Scientist: The target is a RelE/StbE family mRNA interferase toxin from Candidatus Woykebacteria, and the binder is a 94-residue minibinder.

The target sequence is MKIKRTPKFKRSYKERIAIKPSLVKELEDSLQLFIESPSNPLLKDHPLVEEKFGLRSFSVNQEIRIVYQKTKNGLTLYDIGTHKQVY

The starting design is SKVRKIMEELFDILYEKIKEKDPKTGEKLEELKNRFMQIADEKEFRGQAEKLVRYLRRKLRKKLDPKEVDKLAKEYEKRVKKEVKKEEKEEAQQ

Here is the predicted structure of the unmutated complex.
Amino acid sequence: MKIKRTPKFKRSYKERIAIKPSLVKELEDSLQLFIESPSNPLLKDHPLVEEKFGLRSFSVNQEIRIVYQKTKNGLTLYDIGTHKQVY
Amino acid sequence: SKVRKIMEELFDILYEKIKEKDPKTGEKLEELKNRFMQIADEKEFRGQAEKLVRYLRRKLRKKLDPKEVDKLAKEYEKRVKKEVKKEEKEEAQQ
Repeated sequence: MKIKRTPKFKRSYKERIAIKPSLVKELEDSLQLFIESPSNPLLKDHPLVEEKFGLRSFSVNQEIRIVYQKTKNGLTLYDIGTHKQVY
Repeated sequence: SKVRKIMEELFDILYEKIKEKDPKTGEKLEELKNRFMQIADEKEFRGQAEKLVRYLRRKLRKKLDPKEVDKLAKEYEKRVKKEVKKEEKEEAQQ
């Protein structure tokens, strides 16, 4: 599975996630959980609507969500942050 | 799939109507088309197609002739509903 990152994801990651090693670890763990078991209810994976039709999100932890698209070749990561930051 | 072809047709028609009148909206429409058409899961695609038609109607009727947009959206919503039911029925019988 190939993982691509948009410029917006890279900025959000740098600003919001990379500054805390515990968040980096949680992101890595949630990505692995998603790859292994995308239906796991802890992820709360769901499609987005309106301007974000075609995108989905799942939980990194109780506060942080990742916005992504699953494509035929893998995942494209679009944004990451709190509910208020990414919706 | 047939739902996928129907949605692509709708996007293309709307793009042709808007591209010269409001190029910025045309660019946003193409971005949305590309994202939506990349949904790999056919059940997910079908489940969102009708909602997307209604969204496009609401947004574009503000920038194009509302009567034309409403007529087009009604036609495509009907086609999407019919084809989604057909594909779901065929899936359930397998």

How does it sit?

Colleague: Every structure and binding outcome here is a prediction from modeled complexes, not a measurement. The binder's second and third helices meet a target loop, where binder residues L32, Q48, K51, L52 and Y55 surround the target's F53. Binder R35 hydrogen-bonds to that loop, and I39 rests against target G54. Binder E44 and R58 form salt bridges with target R56 and E50, respectively.

Scientist: Taking that as the template, does E44Q enhance binding?

Colleague: Yes, predicted binding is enhanced, and this candidate becomes the template. In the third helix, glutamine exchanges the salt bridge to target R56 for a hydrogen bond and also reaches target P47, while binder A40 now meets target T71. A neutral amide may sit more comfortably beside proline than a charge does.

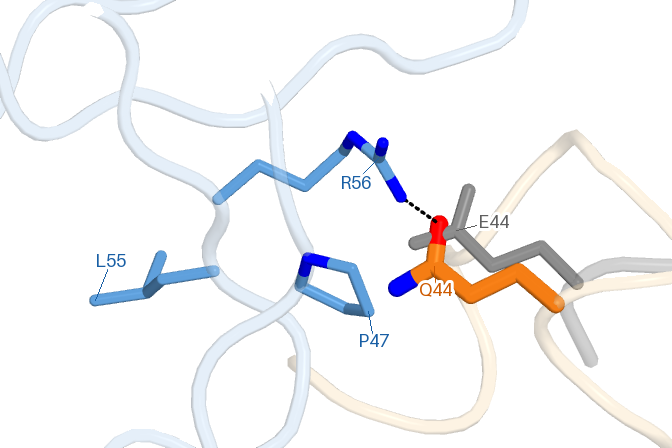
E44Q near target P47, L55 and R56, with the old side chain gray, the new one orange and target residues blue. Dashes in these pictures mark polar contacts in a single prediction; only those that persist from model to model count as bonds in the text.

Scientist: Does F36Y+Y55W+R58E outperform the template?

Colleague: No, they are predicted to perform alike, so the template stays. Position 36 still touches target F53, and the larger W55 adds target E51 to its contacts with E50 and F53. Position 58 loses its salt bridge, while binder K59 forms one with target E51. Gains and losses may cancel.

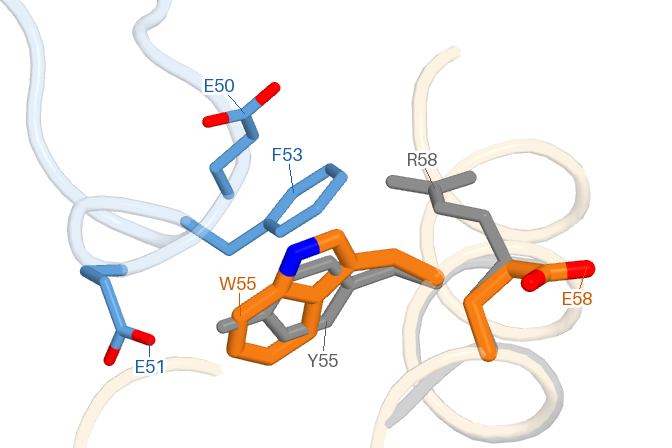
Y55W and R58E near target E50, E51 and F53.

Scientist: Is E30L+A40V an upgrade?

Colleague: Yes, it's a predicted upgrade, and both replacements enter the template. In the binder's loop, valine keeps alanine's contact with target T71 and extends to K70, plausibly filling spare room. Position 30 has no lasting target contact either way, but the credit can't be divided between them.

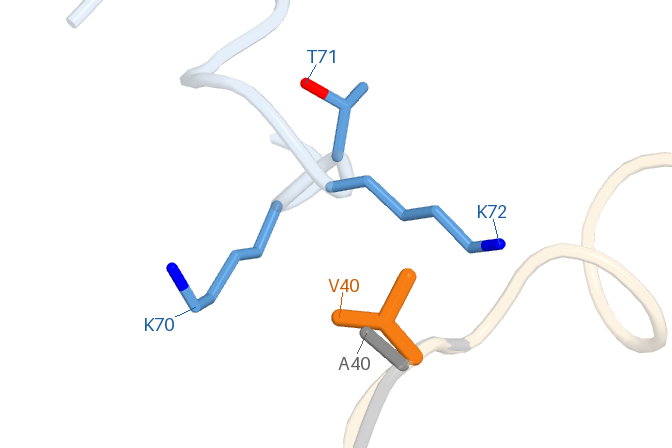
A40V near target K70, T71 and K72.

Scientist: How would you rate R35Y+Q44M+L52I?

Colleague: Most likely very harmful to predicted binding. The candidate has no reliable placement on the target. It removes the side chains that hydrogen-bond to the target's loop and R56, and reshapes one beside target F53. Any of these could matter.

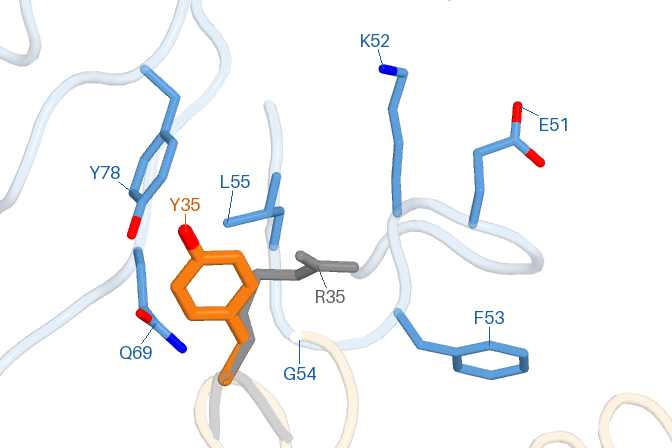
R35Y laid onto the earlier design's pose, near target E51, F53, L55, Q69 and Y78.

Scientist: What would you expect from R35F alone?

Colleague: Expect much weaker binding. In the second helix, arginine donates hydrogen bonds to the backbone of target E51 and F53, which phenylalanine cannot do. The ring keeps the contact with target L55 and adds Y78, and the backbone bond to target Q69 survives. In this sequence, that trade apparently doesn't pay.

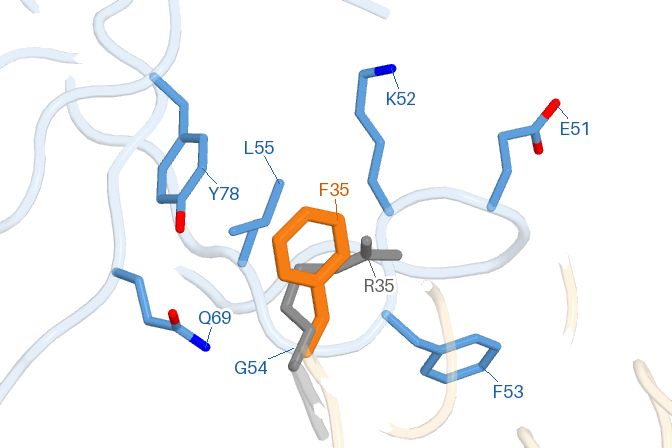
R35F near target E51, F53, L55, Q69 and Y78.

Scientist: Is binding enhanced by I39L+V40Y+Q48Y?

Colleague: No, predicted binding is greatly diminished, and the docking is uncertain. In the template, I39 and V40 lie against the target, and Q48 touches target P47 and F53 while hydrogen-bonding to the backbone of target L48. Two bulky tyrosines may crowd these spots.

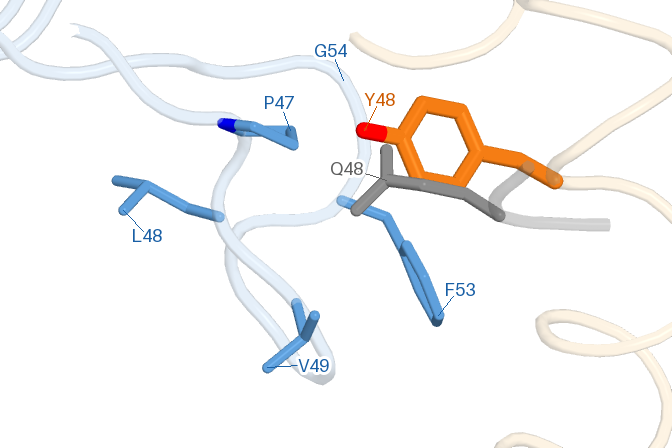
Q48Y near target P47, L48 and F53.

Scientist: Does L32D outperform the template?

Colleague: No, it is predicted to underperform badly. Leucine lies against target F53, whereas aspartate only grazes target E51, and binder Q48 loses target P47. A short acid is probably a poor partner for an aromatic ring with a glutamate nearby.

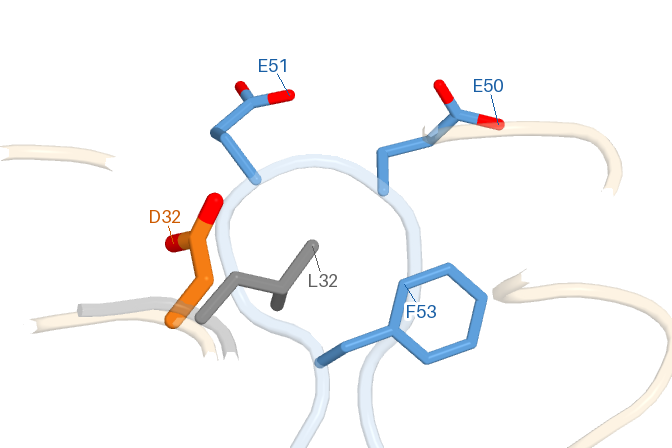
L32D near target E50, E51 and F53.

Scientist: Is L52V+Y55A an upgrade?

Colleague: No, it's a steep predicted downgrade, with no dependable binding arrangement. Both original side chains help enclose target F53, and Y55 also touches target E50. Shrinking them together probably leaves the ring poorly covered.

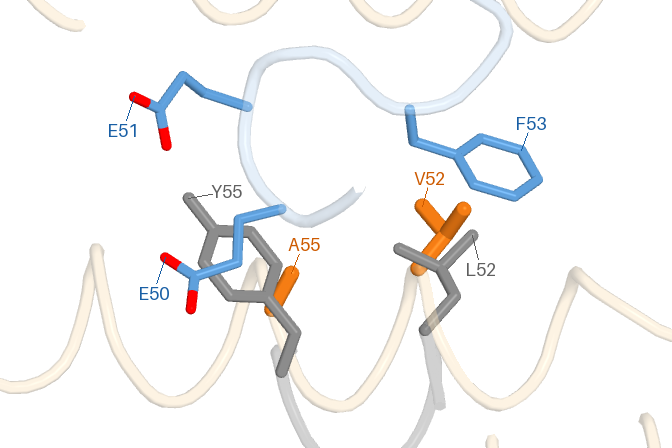
L52V and Y55A near target E50, E51 and F53.

Scientist: How do you rate E42D?

Colleague: Very harmful, most likely, and the predicted complex becomes uncertain. E42 sits early in the third helix with no lasting target contact, so contacts don't explain this. Aspartate might alter the local helix geometry.

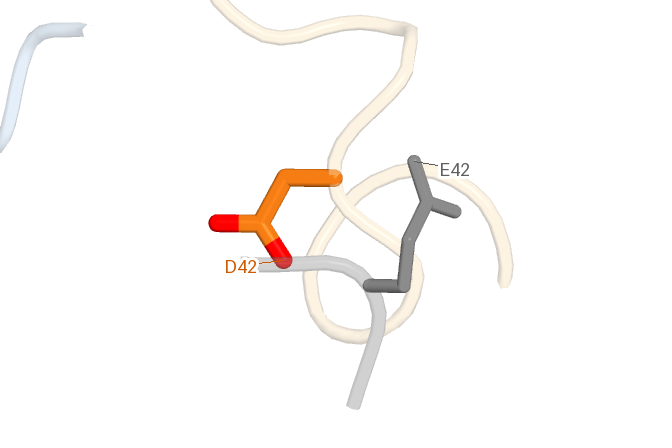
E42D, with no target residue close enough to be drawn.

Scientist: What would you expect if we apply R35E?

Colleague: Expect far weaker binding, with no trustworthy placement. Glutamate can't donate arginine's hydrogen bonds to the target's backbone, and its negative charge may be repelled by target E50 and E51.

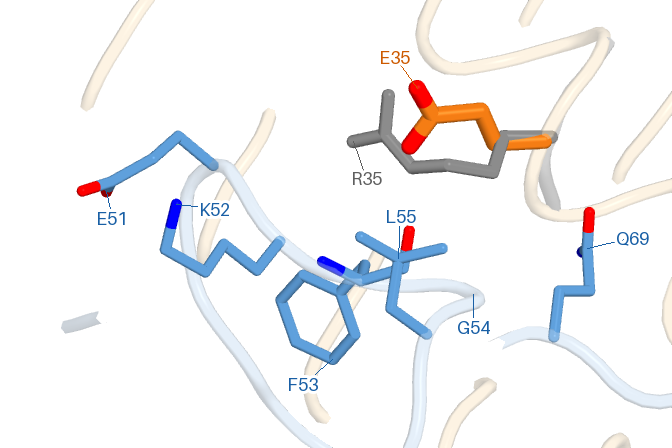
R35E laid onto the earlier design's pose, near target E51, F53, L55 and Q69.

Scientist: Does Y55H enhance binding?

Colleague: No, predicted binding is sharply diminished, and the binder's position is in doubt. Tyrosine spans target E50 and F53. Histidine is smaller and more polar, so being aromatic seems insufficient here.

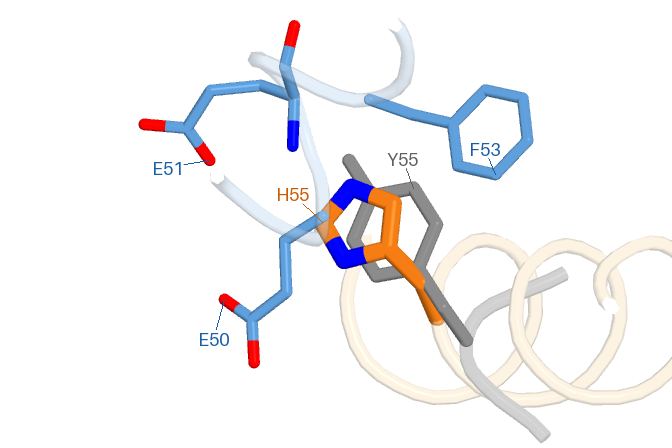
Y55H near target E50, E51 and F53.

Scientist: Does Q48K outperform the template?

Colleague: No, it underperforms severely in the prediction, with no credible docking. Glutamine fits against target P47 and F53 while bonding to the target's backbone at L48. Lysine probably loses that fit and puts a charge in a largely nonpolar spot.

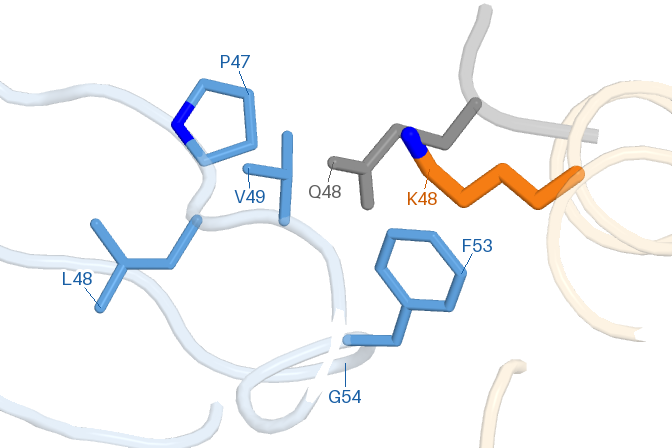
Q48K near target P47, L48 and F53.

Scientist: Is L32K+Q48N+R58W an upgrade?

Colleague: No, it's a large predicted downgrade, again without a reliable arrangement. It puts a charge beside target F53, shortens the amide that reaches the target's backbone, and removes the salt bridge to target E50. This candidate can't separate those effects.

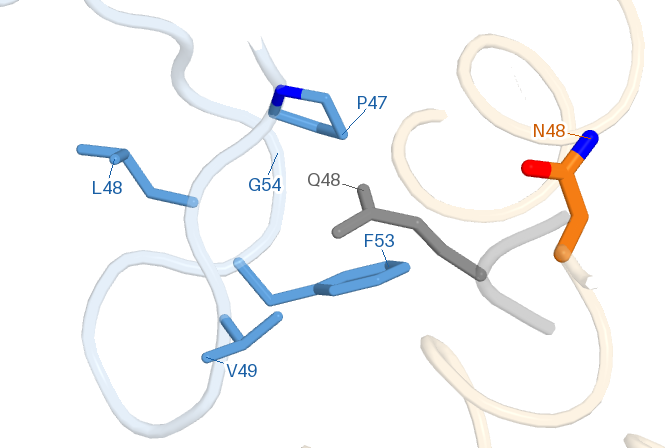
Q48N near target P47, L48 and F53.

Scientist: What's your rating of L32F+V40L?

Colleague: Most likely very harmful to predicted binding. F32 touches target E51 instead of F53, and L40 keeps target T71 but loses K70. Binder Y55 gains target E51, but binder F36 and Q48 lose target F53 and P47, respectively. The extra bulk seems to shift the interface.

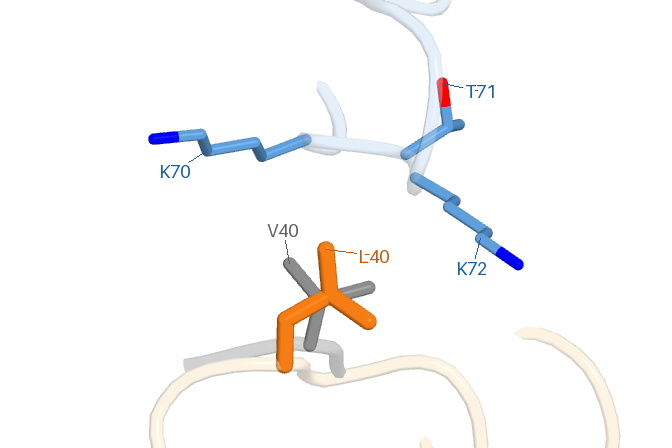
V40L near target K70, T71 and K72.

Scientist: What would you expect from R35G+M37F+Q44E?

Colleague: Expect much weaker binding. Glycine gives up arginine's bonds and only brushes the target, while position 37 stays off the interface. E44 regains the salt bridge to target R56 but loses P47. Binder Q38 gains a hydrogen bond to target Q69, and V40 loses target T71. Emptying position 35 and reversing the helpful E44Q could both contribute.

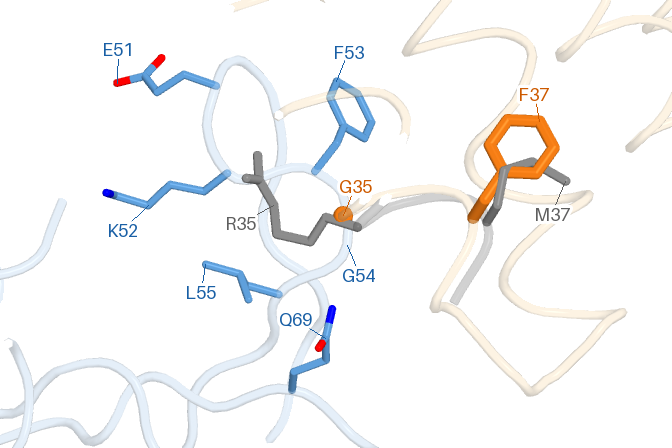
R35G and M37F near target F53, G54 and Q69.

Scientist: Is binding enhanced by F36M+Q38R+Q48L?

Colleague: No, predicted binding is greatly diminished. M36 still touches target F53, and R38 turns a faint contact with target Q69 into a hydrogen bond. L48 on the binder keeps target P47 and F53 but cannot make glutamine's hydrogen bond. Binder V40 and Q44 also lose target T71 and P47, respectively, suggesting a looser fit overall.

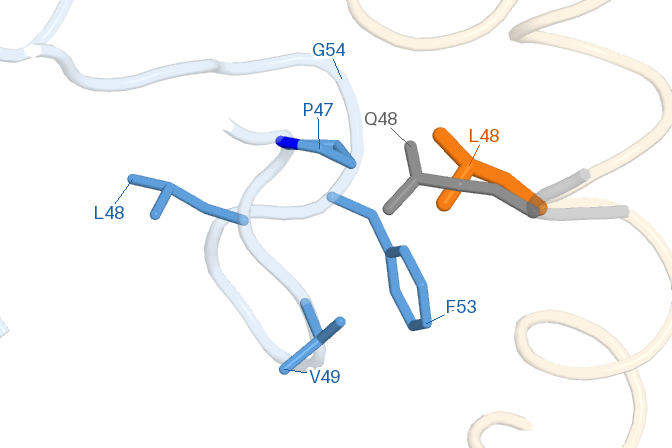
Q48L near target P47, L48 and F53.

Scientist: Does R58W alone outperform the template?

Colleague: No, their predicted binding is alike, so the template stays. Tryptophan loses the salt bridge to target E50 and makes no lasting contact. That bridge looks dispensable, which points to L32K, Q48N or both in the earlier candidate containing R58W.

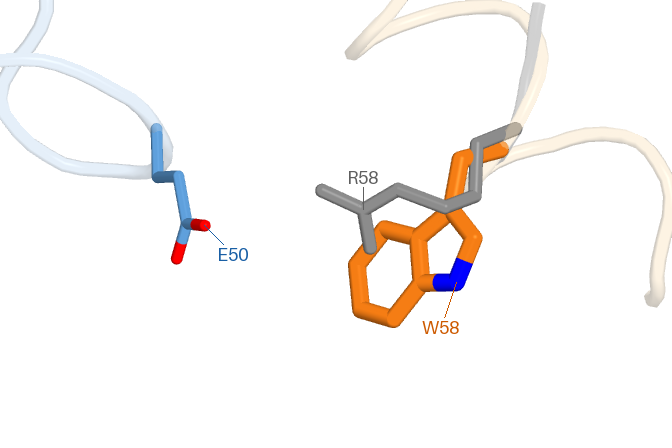
R58W near target E50.

Scientist: Is V3A+R35F+Q38N an upgrade?

Colleague: Yes, it's a predicted upgrade and becomes the template. F35 again exchanges arginine's side-chain bonds for a ring against target L55 and Y78, and binder L32 now also touches target E51. Position 3 stays off the interface, and N38, like glutamine, only skims target Q69 and K70. Since R35F alone fares badly, V3A, Q38N or both change its outcome, though the contacts don't show how.

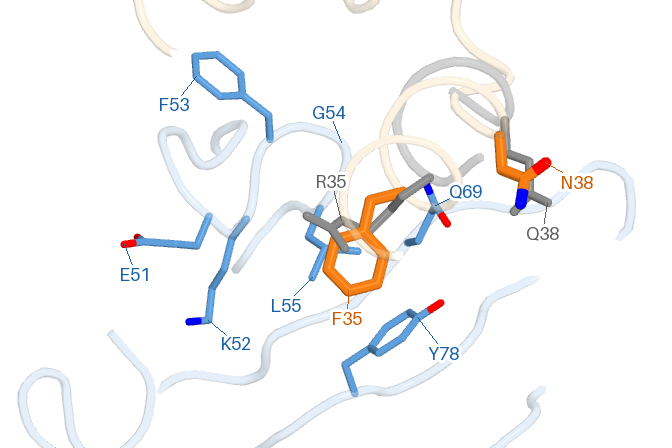
R35F and Q38N near target L55, Q69 and Y78.

Scientist: How would you rate L32V+N38G?

Colleague: Most likely very harmful to predicted binding. The shorter valine keeps target E51 but loses F53, as aspartate and phenylalanine do here. Position 38 remains in faint contact, though glycine may also weaken the second helix.

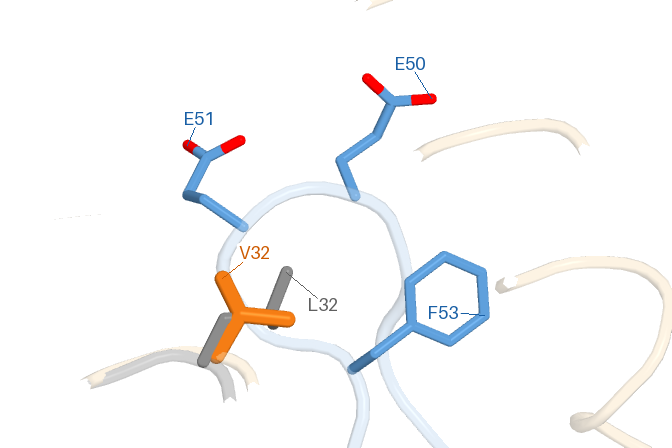
L32V near target E50, E51 and F53.

Scientist: Which design comes out best overall?

Colleague: The one carrying V3A+E30L+R35F+Q38N+A40V+E44Q. It is predicted to bind far better than the start, with a confidently modeled interface.

Its sequence is SKARKIMEELFDILYEKIKEKDPKTGEKLLELKNFFMNIVDEKQFRGQAEKLVRYLRRKLRKKLDPKEVDKLAKEYEKRVKKEVKKEEKEEAQQ

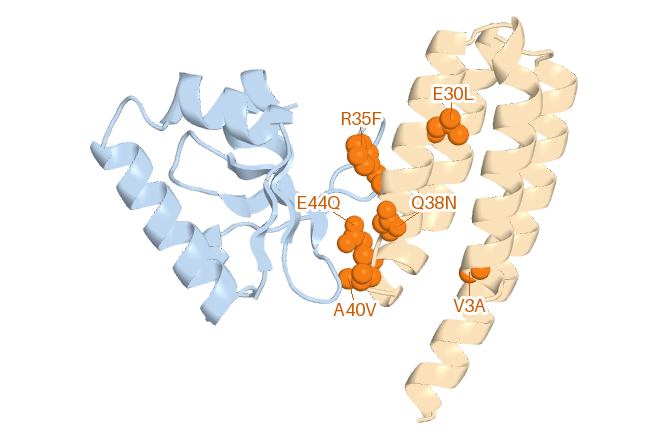
The final complex, with the target pale blue, the binder pale orange and the side chains that differ from the start as orange spheres.

Scientist: What does this target want from a binder?

Colleague: The predictions favor a close enclosure of target F53 by binder L32, F36, Q48, K51, L52 and Y55. That means leucine at 32, a large aromatic at 55, and glutamine at 48 to reach the target's backbone. They prefer neutral glutamine at 44, beside target P47 and R56, and the best design has I39 against target G54 and a compact valine at 40 against target K70 and T71. Position 35 takes arginine for hydrogen bonding, or phenylalanine against target L55 and Y78, which succeeds only alongside V3A+Q38N here. The salt bridge at 58 appears optional.

The predictions disfavor charge at 32 or 48, an acid at 35, smaller side chains around target F53, and aspartate at 42, even though that position makes no lasting target contact.